# Side-chain swaps in a nanobody against a gamma-butyrobetaine hydroxylase-like domain

The target is a gamma-butyrobetaine hydroxylase-like N-terminal domain-containing protein from Burkholderiaceae.

Target sequence: MNAPEHVTIHAATERLSLTWRDGQTQWIDNATLRERCPCSTCRRLTHSGKAARIEPHLAIVDMQPMGYGVQIAFSDGHAQGIYPWDYLAGIA

Starting nanobody, numbered sequentially along the chain: QVQLVESGGGLVQPGGSLRLSCAASGRFSSGYTINWVRQPPGKGLEWVSGISTSNDRTTYADSVEGRFTIIRDNDKKMVYLQMTSLKTEDTAVYYCAKGRYVKYILILEYEGQGTQVTVSS

The two are predicted to dock like this:
């Protein structure tokens, strides 16, 4: 999956949108991004049946794209997740 | 962080003109762009135009080039989008967004509710 043309942080609605090269816009809630963080710590919690508690009003505080994906930092202090673009594209 | 609030939308006829305003909560620092994005009814977000805070470089989407002009007034802490030769496909909610480029990806952030532009005969 190629990188999107642009990525928009919608602070008031607590969502991220990705505008893909085909012109389609995908919307993902911040809470969904946090819930589905693919870092090793979060994957371990999911395998053990322990879901991370998602703070109300979770915000994205930084994004650092890198060729295959993007690192997302959240207002709860969690920044370990690097989200490949094809992984993001598969989130409903 | 600078907060941006849009205004100036309205109903216009095709071929008409309208100027949108984006008021900043503070001084523009260097190192980012101020951008207009729009969401037509039932469609995704479309980037429209951007202006650098480091210099006067401007960029436009192909669909609006030659018809829209982006203007920054540092003293008034304002960015404007002067729209002319408006078409029905320009109908959308318009948002003013802070942007930065990282690895050829534009990362945009906006907090406003947007301003409605309706182009209809």
């Amino acid at each position: 999956m190629n990188a999107p043309e642009h990525v928009t942080i919608h602070a008031a609605t607590e969502r991220l949108s990705l505008t893909w090269r085909d012109g389609q816009t995908q919307w993902i809630d911040n809470a969904t991004l946090r819930e589905r963080c693919p870092c090793s710590t979060c994957r371990r919690l999911t395998h053990s049946g322990k879901a991370a508690r998602i703070e109300p009003h979770l915000a994205i505080v930084d994004m650092q794209p890198m060729g295959y994906g993007v690192q997302i930092a959240f207002s709860d202090g969690h920044a370990q997740g690097i989200y490949p673009w094809d992984y993001l594209a598969g989130i409903a | 962080q600078v907060q941006l609030v849009e205004s100036g939308g309205g109903l216009v006829q095709p071929g008409g003109s309208l100027r949108l305003s984006c008021a900043a909560s503070g001084r523009f620092s260097s190192g980012y762009t101020i951008n207009w994005v729009r969401q037509p009814p039932g469609k995704g977000l479309e980037w429209v135009s951007g202006i650098s805070t480091s210099n006067d470089r401007t960029t436009y989407a192909d669909s609006v080039e030659g018809r829209f002009t982006i203007i920054r007034d540092n003293d008034k802490k304002m960015v404007y989008l002067q729209m002319t030769s408006l078409k029905t496909e320009d109908t959308a909610v318009y948002y003013c967004a802070k942007g930065r480029y990282v690895k050829y990806i534009l990362i945009l952030e906006y907090e406003g509710q947007g301003t409605q532009v309706t182009v209809s005969s």

All structures here are computational predictions, and each effect is calculated from the modelled interface rather than measured.

## Round 1: Y110V

With Y110V, the nanobody is predicted to bind far more tightly. Its Y110 rests against target T8 and H10, hydrogen bonds to H10, and pairs its backbone with target I9 and A11. Valine keeps the backbone pairing and the T8 contact but gives up H10. Elsewhere, binder R100 loses its salt bridge to target D62 and its hydrogen bond to the backbone of target M63.

These losses do not explain the gain. One possibility is that valine, a compact beta-branched residue that favors extended backbones, suits this strand-like pairing better. The variant becomes the incumbent.

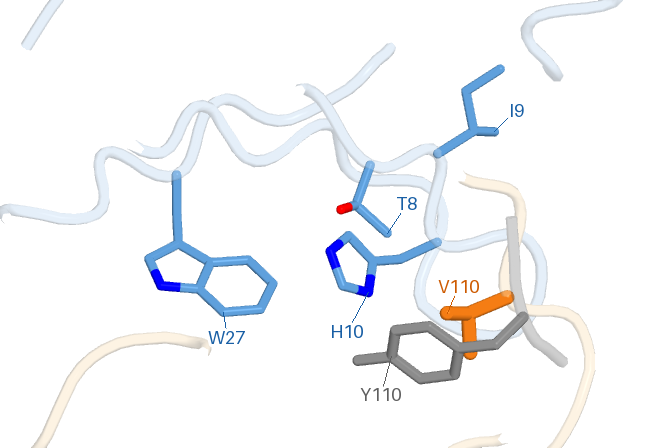
Y110V beside target T8, I9, H10 and W27, with the old side chain in gray, the new one in orange and target residues in blue. Throughout, dashed lines are the polar contacts of just the one model drawn; some don't hold up in repeat predictions, and the text doesn't count them.

## Round 2: K103Y/V110Y

The predicted effect of K103Y/V110Y is strongly negative. Binder K103 only grazes target P65, M66 and G67, whereas tyrosine settles against P65 and M66. Tyrosine at 110 recovers its contacts with target H10, and binder R100 regains its links to target D62 and M63.

The interface looks richer yet fares worse. Undoing the previous swap is the likely cause, though this pair alone cannot establish that. The incumbent stays.

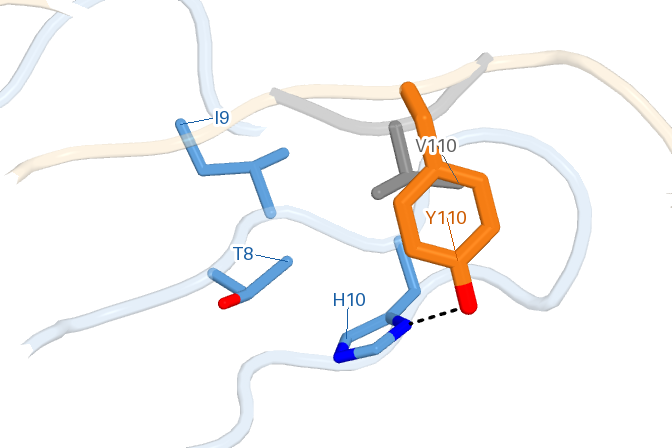
V110Y with target T8, I9 and H10.

## Round 3: I105N/V110R

I105N/V110R is predicted to bind much more weakly. In the incumbent, binder I105 lies on a nonpolar patch formed by target A3, P65 and W85, while V110 sits against target T8. The variant cannot be placed reliably on the target, so its contacts are unknown. Both swaps replace a hydrophobic side chain with a polar or charged one, and either could be responsible. Neither is kept.

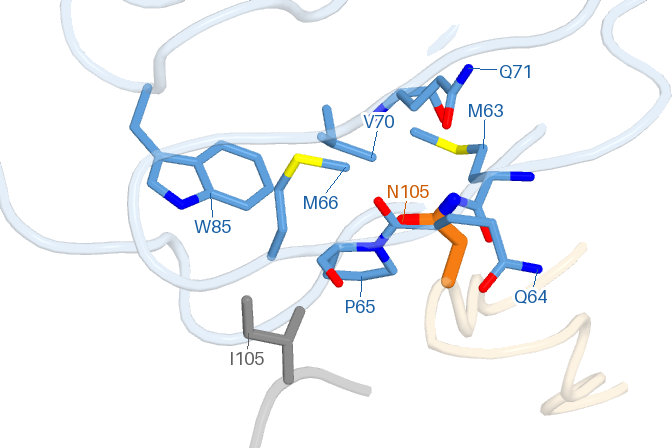
I105N overlaid on the earlier design's pose, near target M63, P65, M66 and W85.

## Round 4: I105R

On its own, I105R has a large negative predicted effect. Again no dependable binding arrangement emerges, but this time the change is confined to position 105. Arginine is long and charged, and the surface around target P65 and W85 probably offers little to repay the cost of stripping away its water. The incumbent keeps isoleucine.

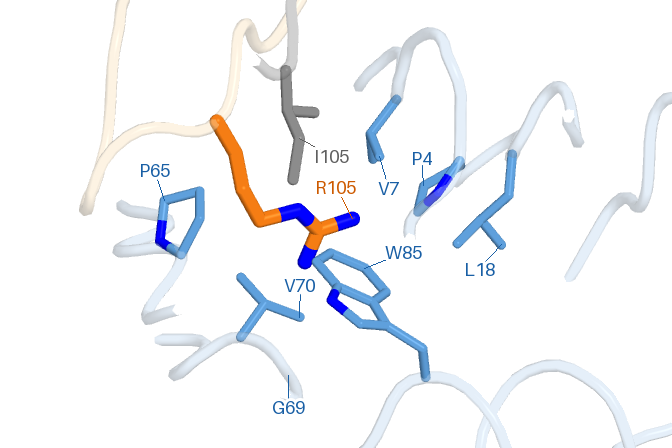
I105R superimposed on the earlier design's pose, among target P4, V7, P65 and W85.

## Round 5: L108N

The L108N variant is predicted to bind more weakly. Binder L108 pairs its backbone with target V7 and I9 and lays its side chain across target H6 and T8. Asparagine preserves the pairing and the T8 contact but no longer covers H6, which suggests that this side-chain packing adds something beyond the backbone bonds. Binder R100 reconnects with target D62 and M63 without making up the difference, and leucine stays.

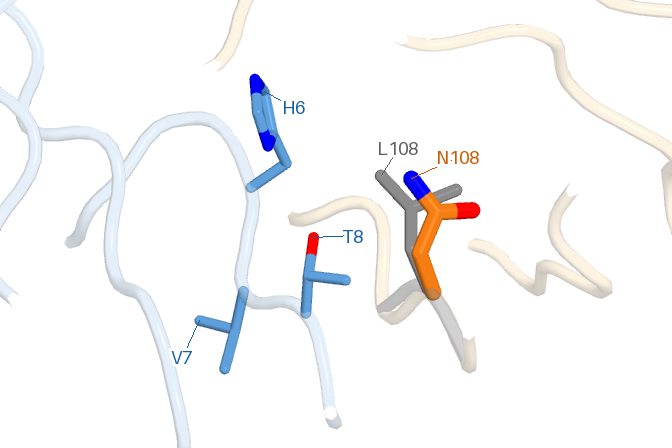
L108N alongside target H6, V7 and T8.

## Round 6: K103Y

K103Y alone leaves predicted binding about the same. Tyrosine again makes fuller contact with target P65 and M66 than lysine does. Binder R100 regains its polar contacts, and binder I107 picks up target V7, yet these additions bring no clear benefit and the incumbent is retained.

This also helps interpret round 2: since K103Y is neutral by itself, the damage there most likely comes from V110Y.

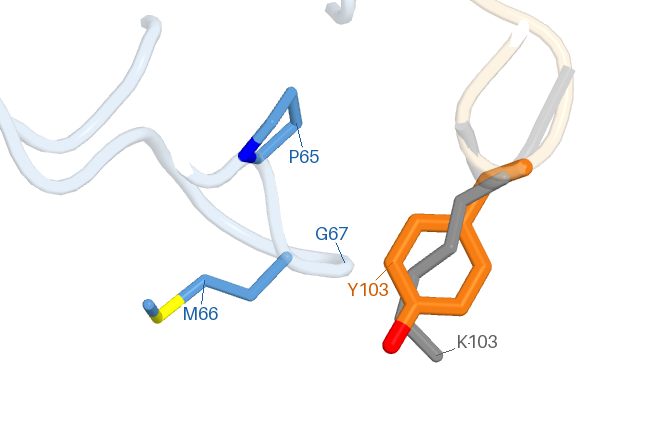
K103Y next to target P65, M66 and G67.

## Round 7: I107D/L108H

For I107D/L108H, the prediction is much weaker binding. The incumbent's I107 nestles against target M63 and P65, and its L108 covers target H6 and T8. The variant has no trustworthy placement to compare with these. Burying aspartate against methionine and proline would plausibly be costly, but histidine also alters a position in the paired strand, so the blame cannot be divided. Both swaps are dropped.

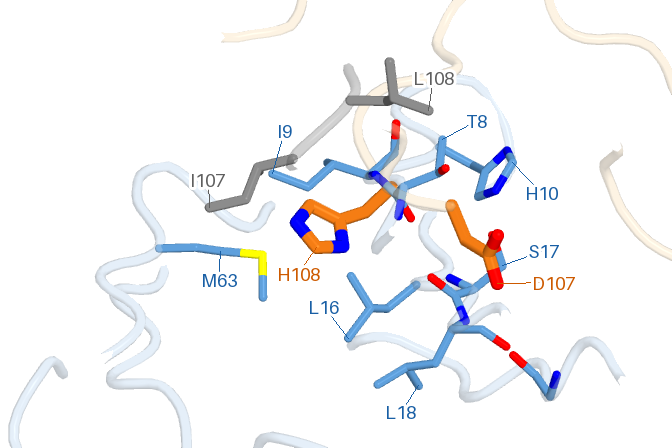
I107D/L108H laid over the earlier design's pose, with target T8, I9, H10 and M63 among the residues drawn.

## Round 8: K103R/I105V

Together, K103R/I105V is predicted to bind more tightly. Where lysine only skims the target loop, binder R103 lies against target P65 and M66 and hydrogen bonds to the P65 backbone. The smaller V105 keeps target P65 while letting go of A3 and W85. Binder R100 also recovers its bonds to target D62 and M63.

Arginine's guanidinium group is well suited to a backbone carbonyl, and valine preserves the nonpolar character of position 105. Either could supply the gain, as neither is tested alone. Both pass into the new incumbent.

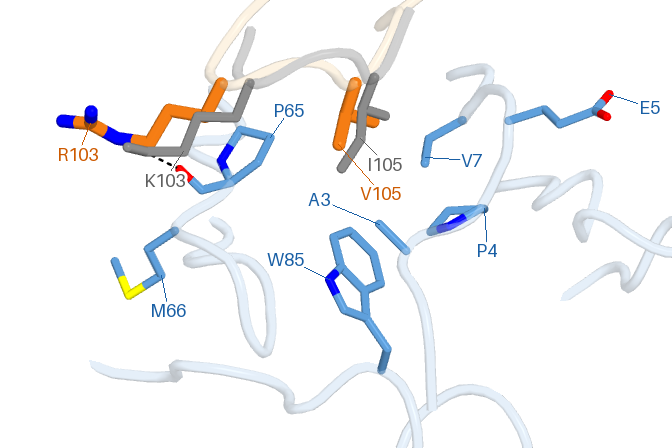
K103R/I105V with target A3, P65, M66, W85 and their neighbors.

## Round 9: R100Y/L108G

R100Y/L108G has a strongly negative predicted effect, and the modelled complex is too uncertain to read contacts from. On chemical grounds, tyrosine cannot replace the salt bridge from binder R100 to target D62. Glycine removes the side chain that covers target H6 and T8, and it may also loosen the paired strand. Their separate costs are unknown, and the incumbent stands.

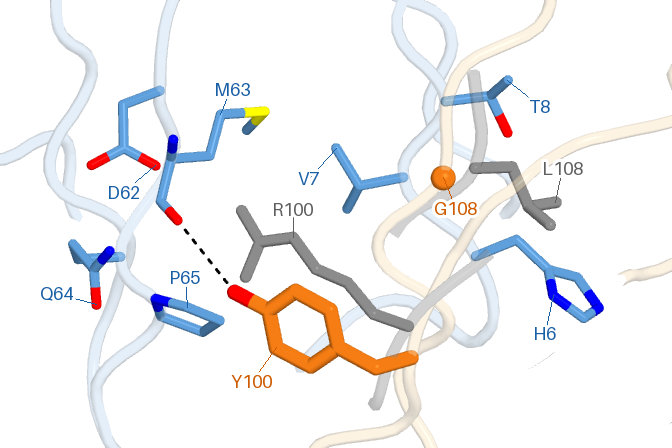
R100Y/L108G with target H6 to T8 and D62 to P65.

## Round 10: V102I/V105Y

The nanobody carrying V102I/V105Y is predicted to bind far more weakly. Isoleucine at 102 touches target P65 just as valine does. Tyrosine at 105 spreads across target A3, P65, M66 and W85 and hydrogen bonds to the M66 backbone, while binder W47 gains contact with target H6.

Against that, binder R100 loses its bonds to target D62 and M63, and binder I107 loses M63 as well. The added bulk may disturb how neighboring residues seat, though the two swaps are not separated here. Both valines remain.

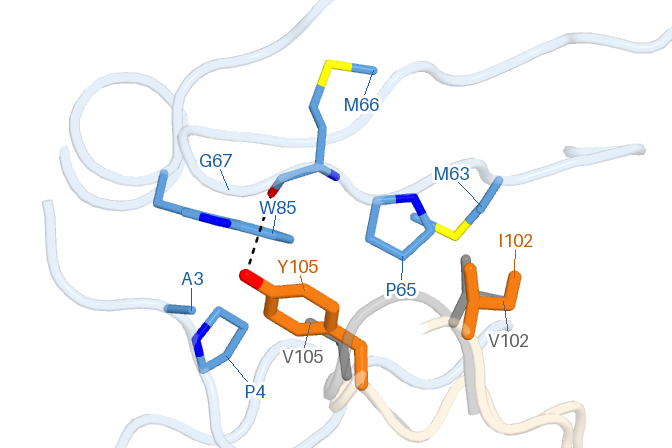
V102I/V105Y near target A3, M63, P65, M66 and W85.

## Round 11: I107Q

Predicted binding is much weaker with I107Q. The incumbent's isoleucine contacts target M63 and P65, while the glutamine variant yields no reliable bound structure. As a single swap, this is cleaner evidence than round 7: even an uncharged polar side chain seems poorly suited to this hydrophobic spot. Isoleucine is retained.

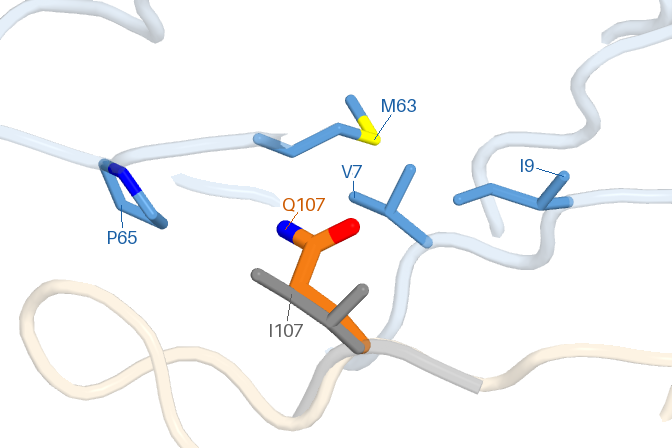
I107Q placed on the earlier design's pose, beside target V7, I9, M63 and P65.

## Round 12: V105A/V110N

The predicted effect of V105A/V110N is large and negative. The incumbent's valines at 105 and 110 touch target P65 and T8 respectively, and where their replacements would sit is unresolved. Alanine offers less nonpolar surface, and asparagine is more polar and less inclined to form a strand than valine. Either change could matter, and neither goes forward.

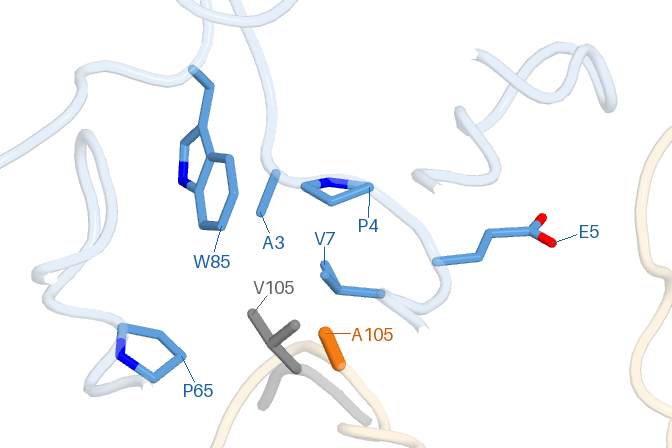
V105A overlaid on the earlier design's pose, with target A3, V7, P65 and W85 nearby.

## Round 13: R103Q/L108F

R103Q/L108F is predicted to be roughly neutral. Glutamine at 103 stays against target P65 but loses the hydrogen bond to its backbone and the contact with target M66. Phenylalanine at 108 reproduces leucine's contacts, covering target H6 and T8 with the backbone pairing intact.

Position 108 may therefore accept an aromatic ring, although a gain from one swap could be hiding a loss from the other. The incumbent is unchanged.

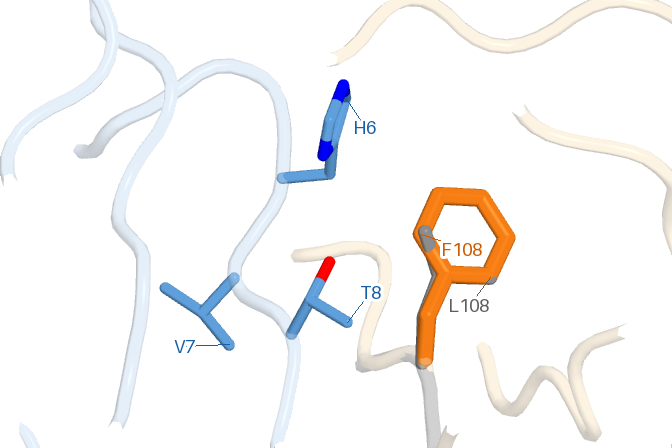
L108F beside target H6, V7 and T8.

## Round 14: E109R

E109R has a positive predicted effect. Both side chains lean on target I9, but arginine also hydrogen bonds to the backbone of target I60. Its long aliphatic stem can maintain the nonpolar contact while its tip donates a hydrogen bond, something a charged glutamate cannot do. That added bond is a reasonable explanation, though the reversal of charge may contribute too. R109 joins the incumbent.

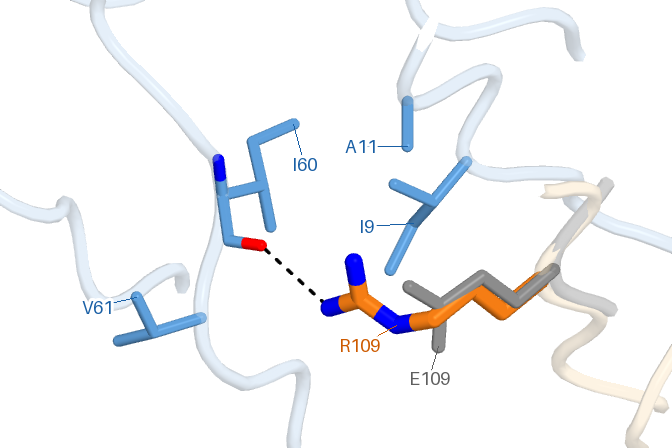
E109R with target I9, A11, I60 and V61.

## Round 15: L108I

With L108I, the design is predicted to bind far more weakly. Isoleucine keeps the backbone bonds to target V7 and I9 and still touches T8, but like asparagine it loses target H6. Binder L45 also loses a backbone hydrogen bond to target T19.

Isoleucine branches closer to the backbone than leucine, so shape and reach appear to matter here as well as hydrophobicity. The contacts do not fully explain why the penalty is so large. Leucine stays.

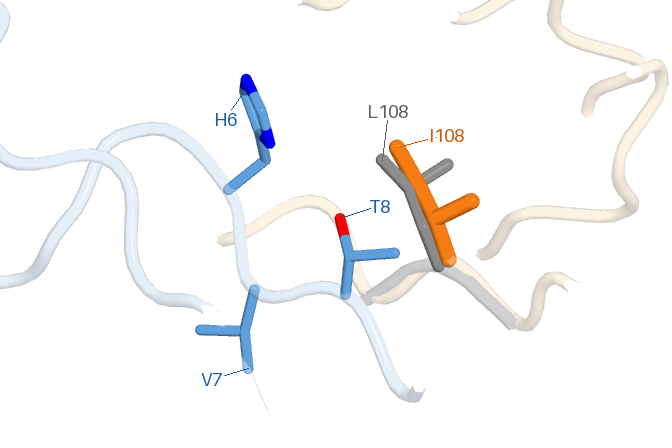
L108I against target H6, V7 and T8.

## Round 16: L108N

Tried on the present incumbent, L108N again has a negative predicted effect. As in round 5, the backbone pairing and the contact with target T8 survive while target H6 is lost. Seeing the same pattern after changes at binder positions 103, 105 and 109 strengthens the inference that covering H6 is useful. The swap is discarded.

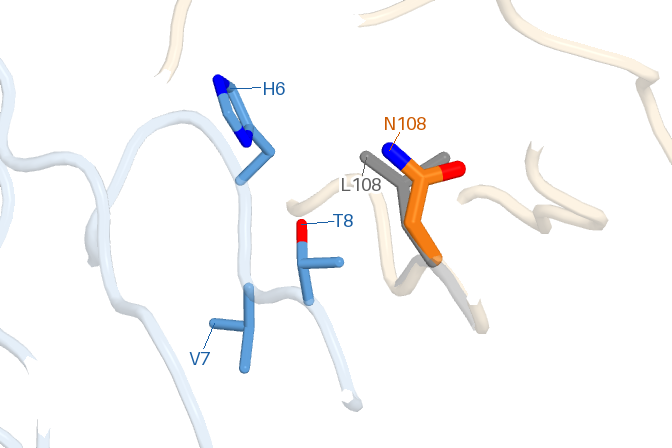
L108N with the target strand residues H6, V7 and T8.

## Round 17: V110Y

Restoring tyrosine with V110Y is predicted to weaken binding greatly. The ring again meets target H10 and hydrogen bonds to it, and binder E111 gains contact with target A11. This mirrors round 1 in a different background, and once more the contacts do not account for the outcome. Tyrosine may pay a price in strain or desolvation that outweighs its extra interactions. The incumbent keeps V110.

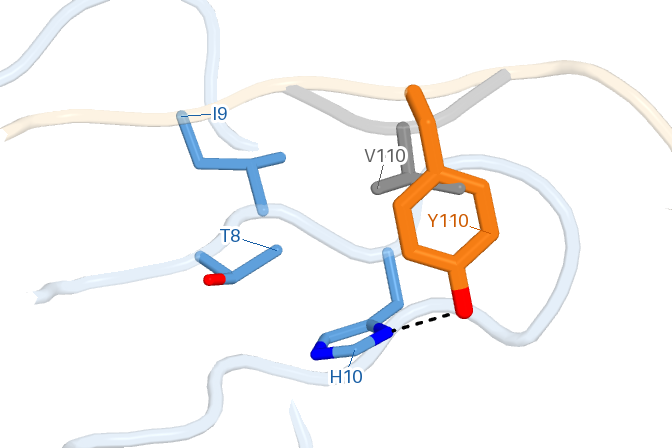
V110Y next to target T8, I9 and H10.

## Round 18: L106F/I107L

L106F/I107L is predicted to bind much more weakly. In the incumbent, L106 touches target H6 and pairs its backbone with target V7, while I107 contacts target V7 and P65. In the variant the nanobody shifts: F106 only brushes target A3, L107 has no consistent partner, and binder L45 loses its hydrogen bond to target T19.

Both replacements are hydrophobic, so a mismatch in shape seems likely, though it cannot be pinned on either one. Neither is adopted.

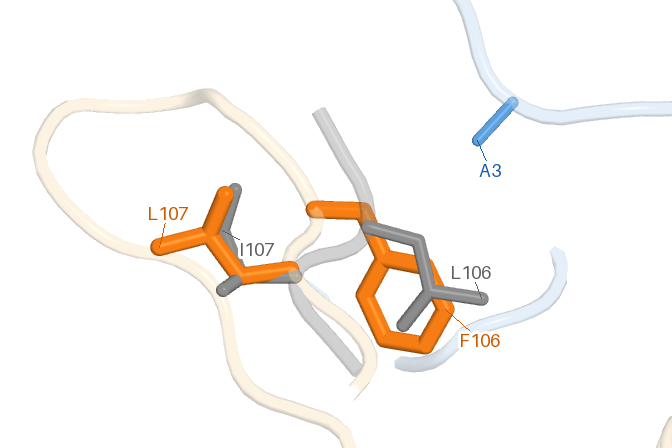
L106F/I107L near target A3, with the old binder superimposed on the new pose.

## Round 19: V102S/R109D

The predicted effect of V102S/R109D is negative. Serine at 102 still contacts target P65, but aspartate at 109 hardly reaches target I9 and makes no bond to the target I60 backbone. Binder V105 gains contact with target V7 without rescuing the design. The result fits the idea from round 14 that position 109 benefits from a long hydrogen-bond donor, although serine may share the cost. The incumbent holds.

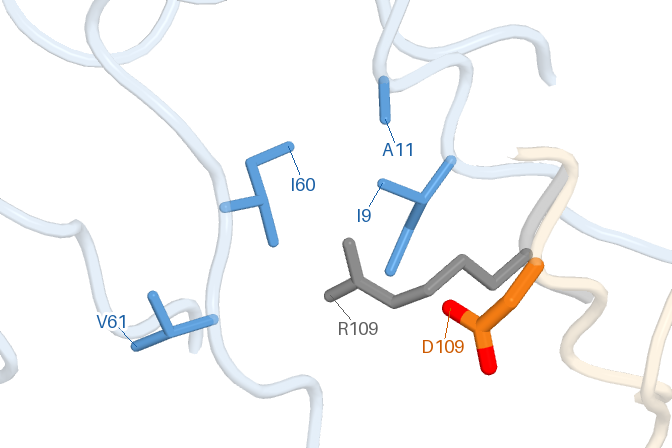
R109D beside target I9, A11, I60 and V61.

## The resulting design: K103R/I105V/E109R/Y110V

The best design overall carries the swaps from rounds 1, 8 and 14. It is predicted to bind far more tightly than the starting nanobody, and its interface is modelled with confidence.

Final sequence: QVQLVESGGGLVQPGGSLRLSCAASGRFSSGYTINWVRQPPGKGLEWVSGISTSNDRTTYADSVEGRFTIIRDNDKKMVYLQMTSLKTEDTAVYYCAKGRYVRYVLILRVEGQGTQVTVSS

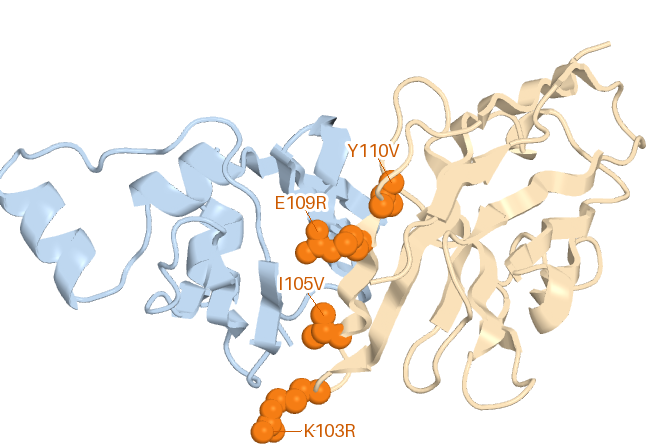
The whole final complex, with the target in pale blue, the binder in pale orange and the side chains that differ from the start as orange spheres.

## What this target wants from a binder

The predictions favor a binder strand running along the target's N-terminal strand, with binder L106, L108 and V110 pairing their backbones with target V7, I9 and A11. Position 108 does best with a hydrophobic side chain that covers both target H6 and T8. Leucine does this and phenylalanine may serve, while asparagine and isoleucine fall short. At 110, valine is strongly preferred to tyrosine. At 109, arginine is favored over an acidic residue, probably because it can lie along target I9 and reach the I60 backbone. Binder L45 adds contacts with target T8, T19 and T25, but is never varied.

Around target P65, the predictions favor modest nonpolar side chains, namely binder V102, V105 and I107. Arginine at 105 and glutamine at 107 are each very damaging alone, and the paired swaps that put asparagine, alanine or tyrosine at 105, or reshape 106 and 107 together, also fare badly. Beside this patch, binder R103 rests on target M66 and binder R100 bonds to target D62 and M63, although neither arginine's contribution is isolated.

The changes to avoid are those that make this patch polar, uncover target H6 or return tyrosine to position 110. Extra contacts alone are a poor guide on this surface, since several variants gain them and are still predicted to bind no better, or far more weakly.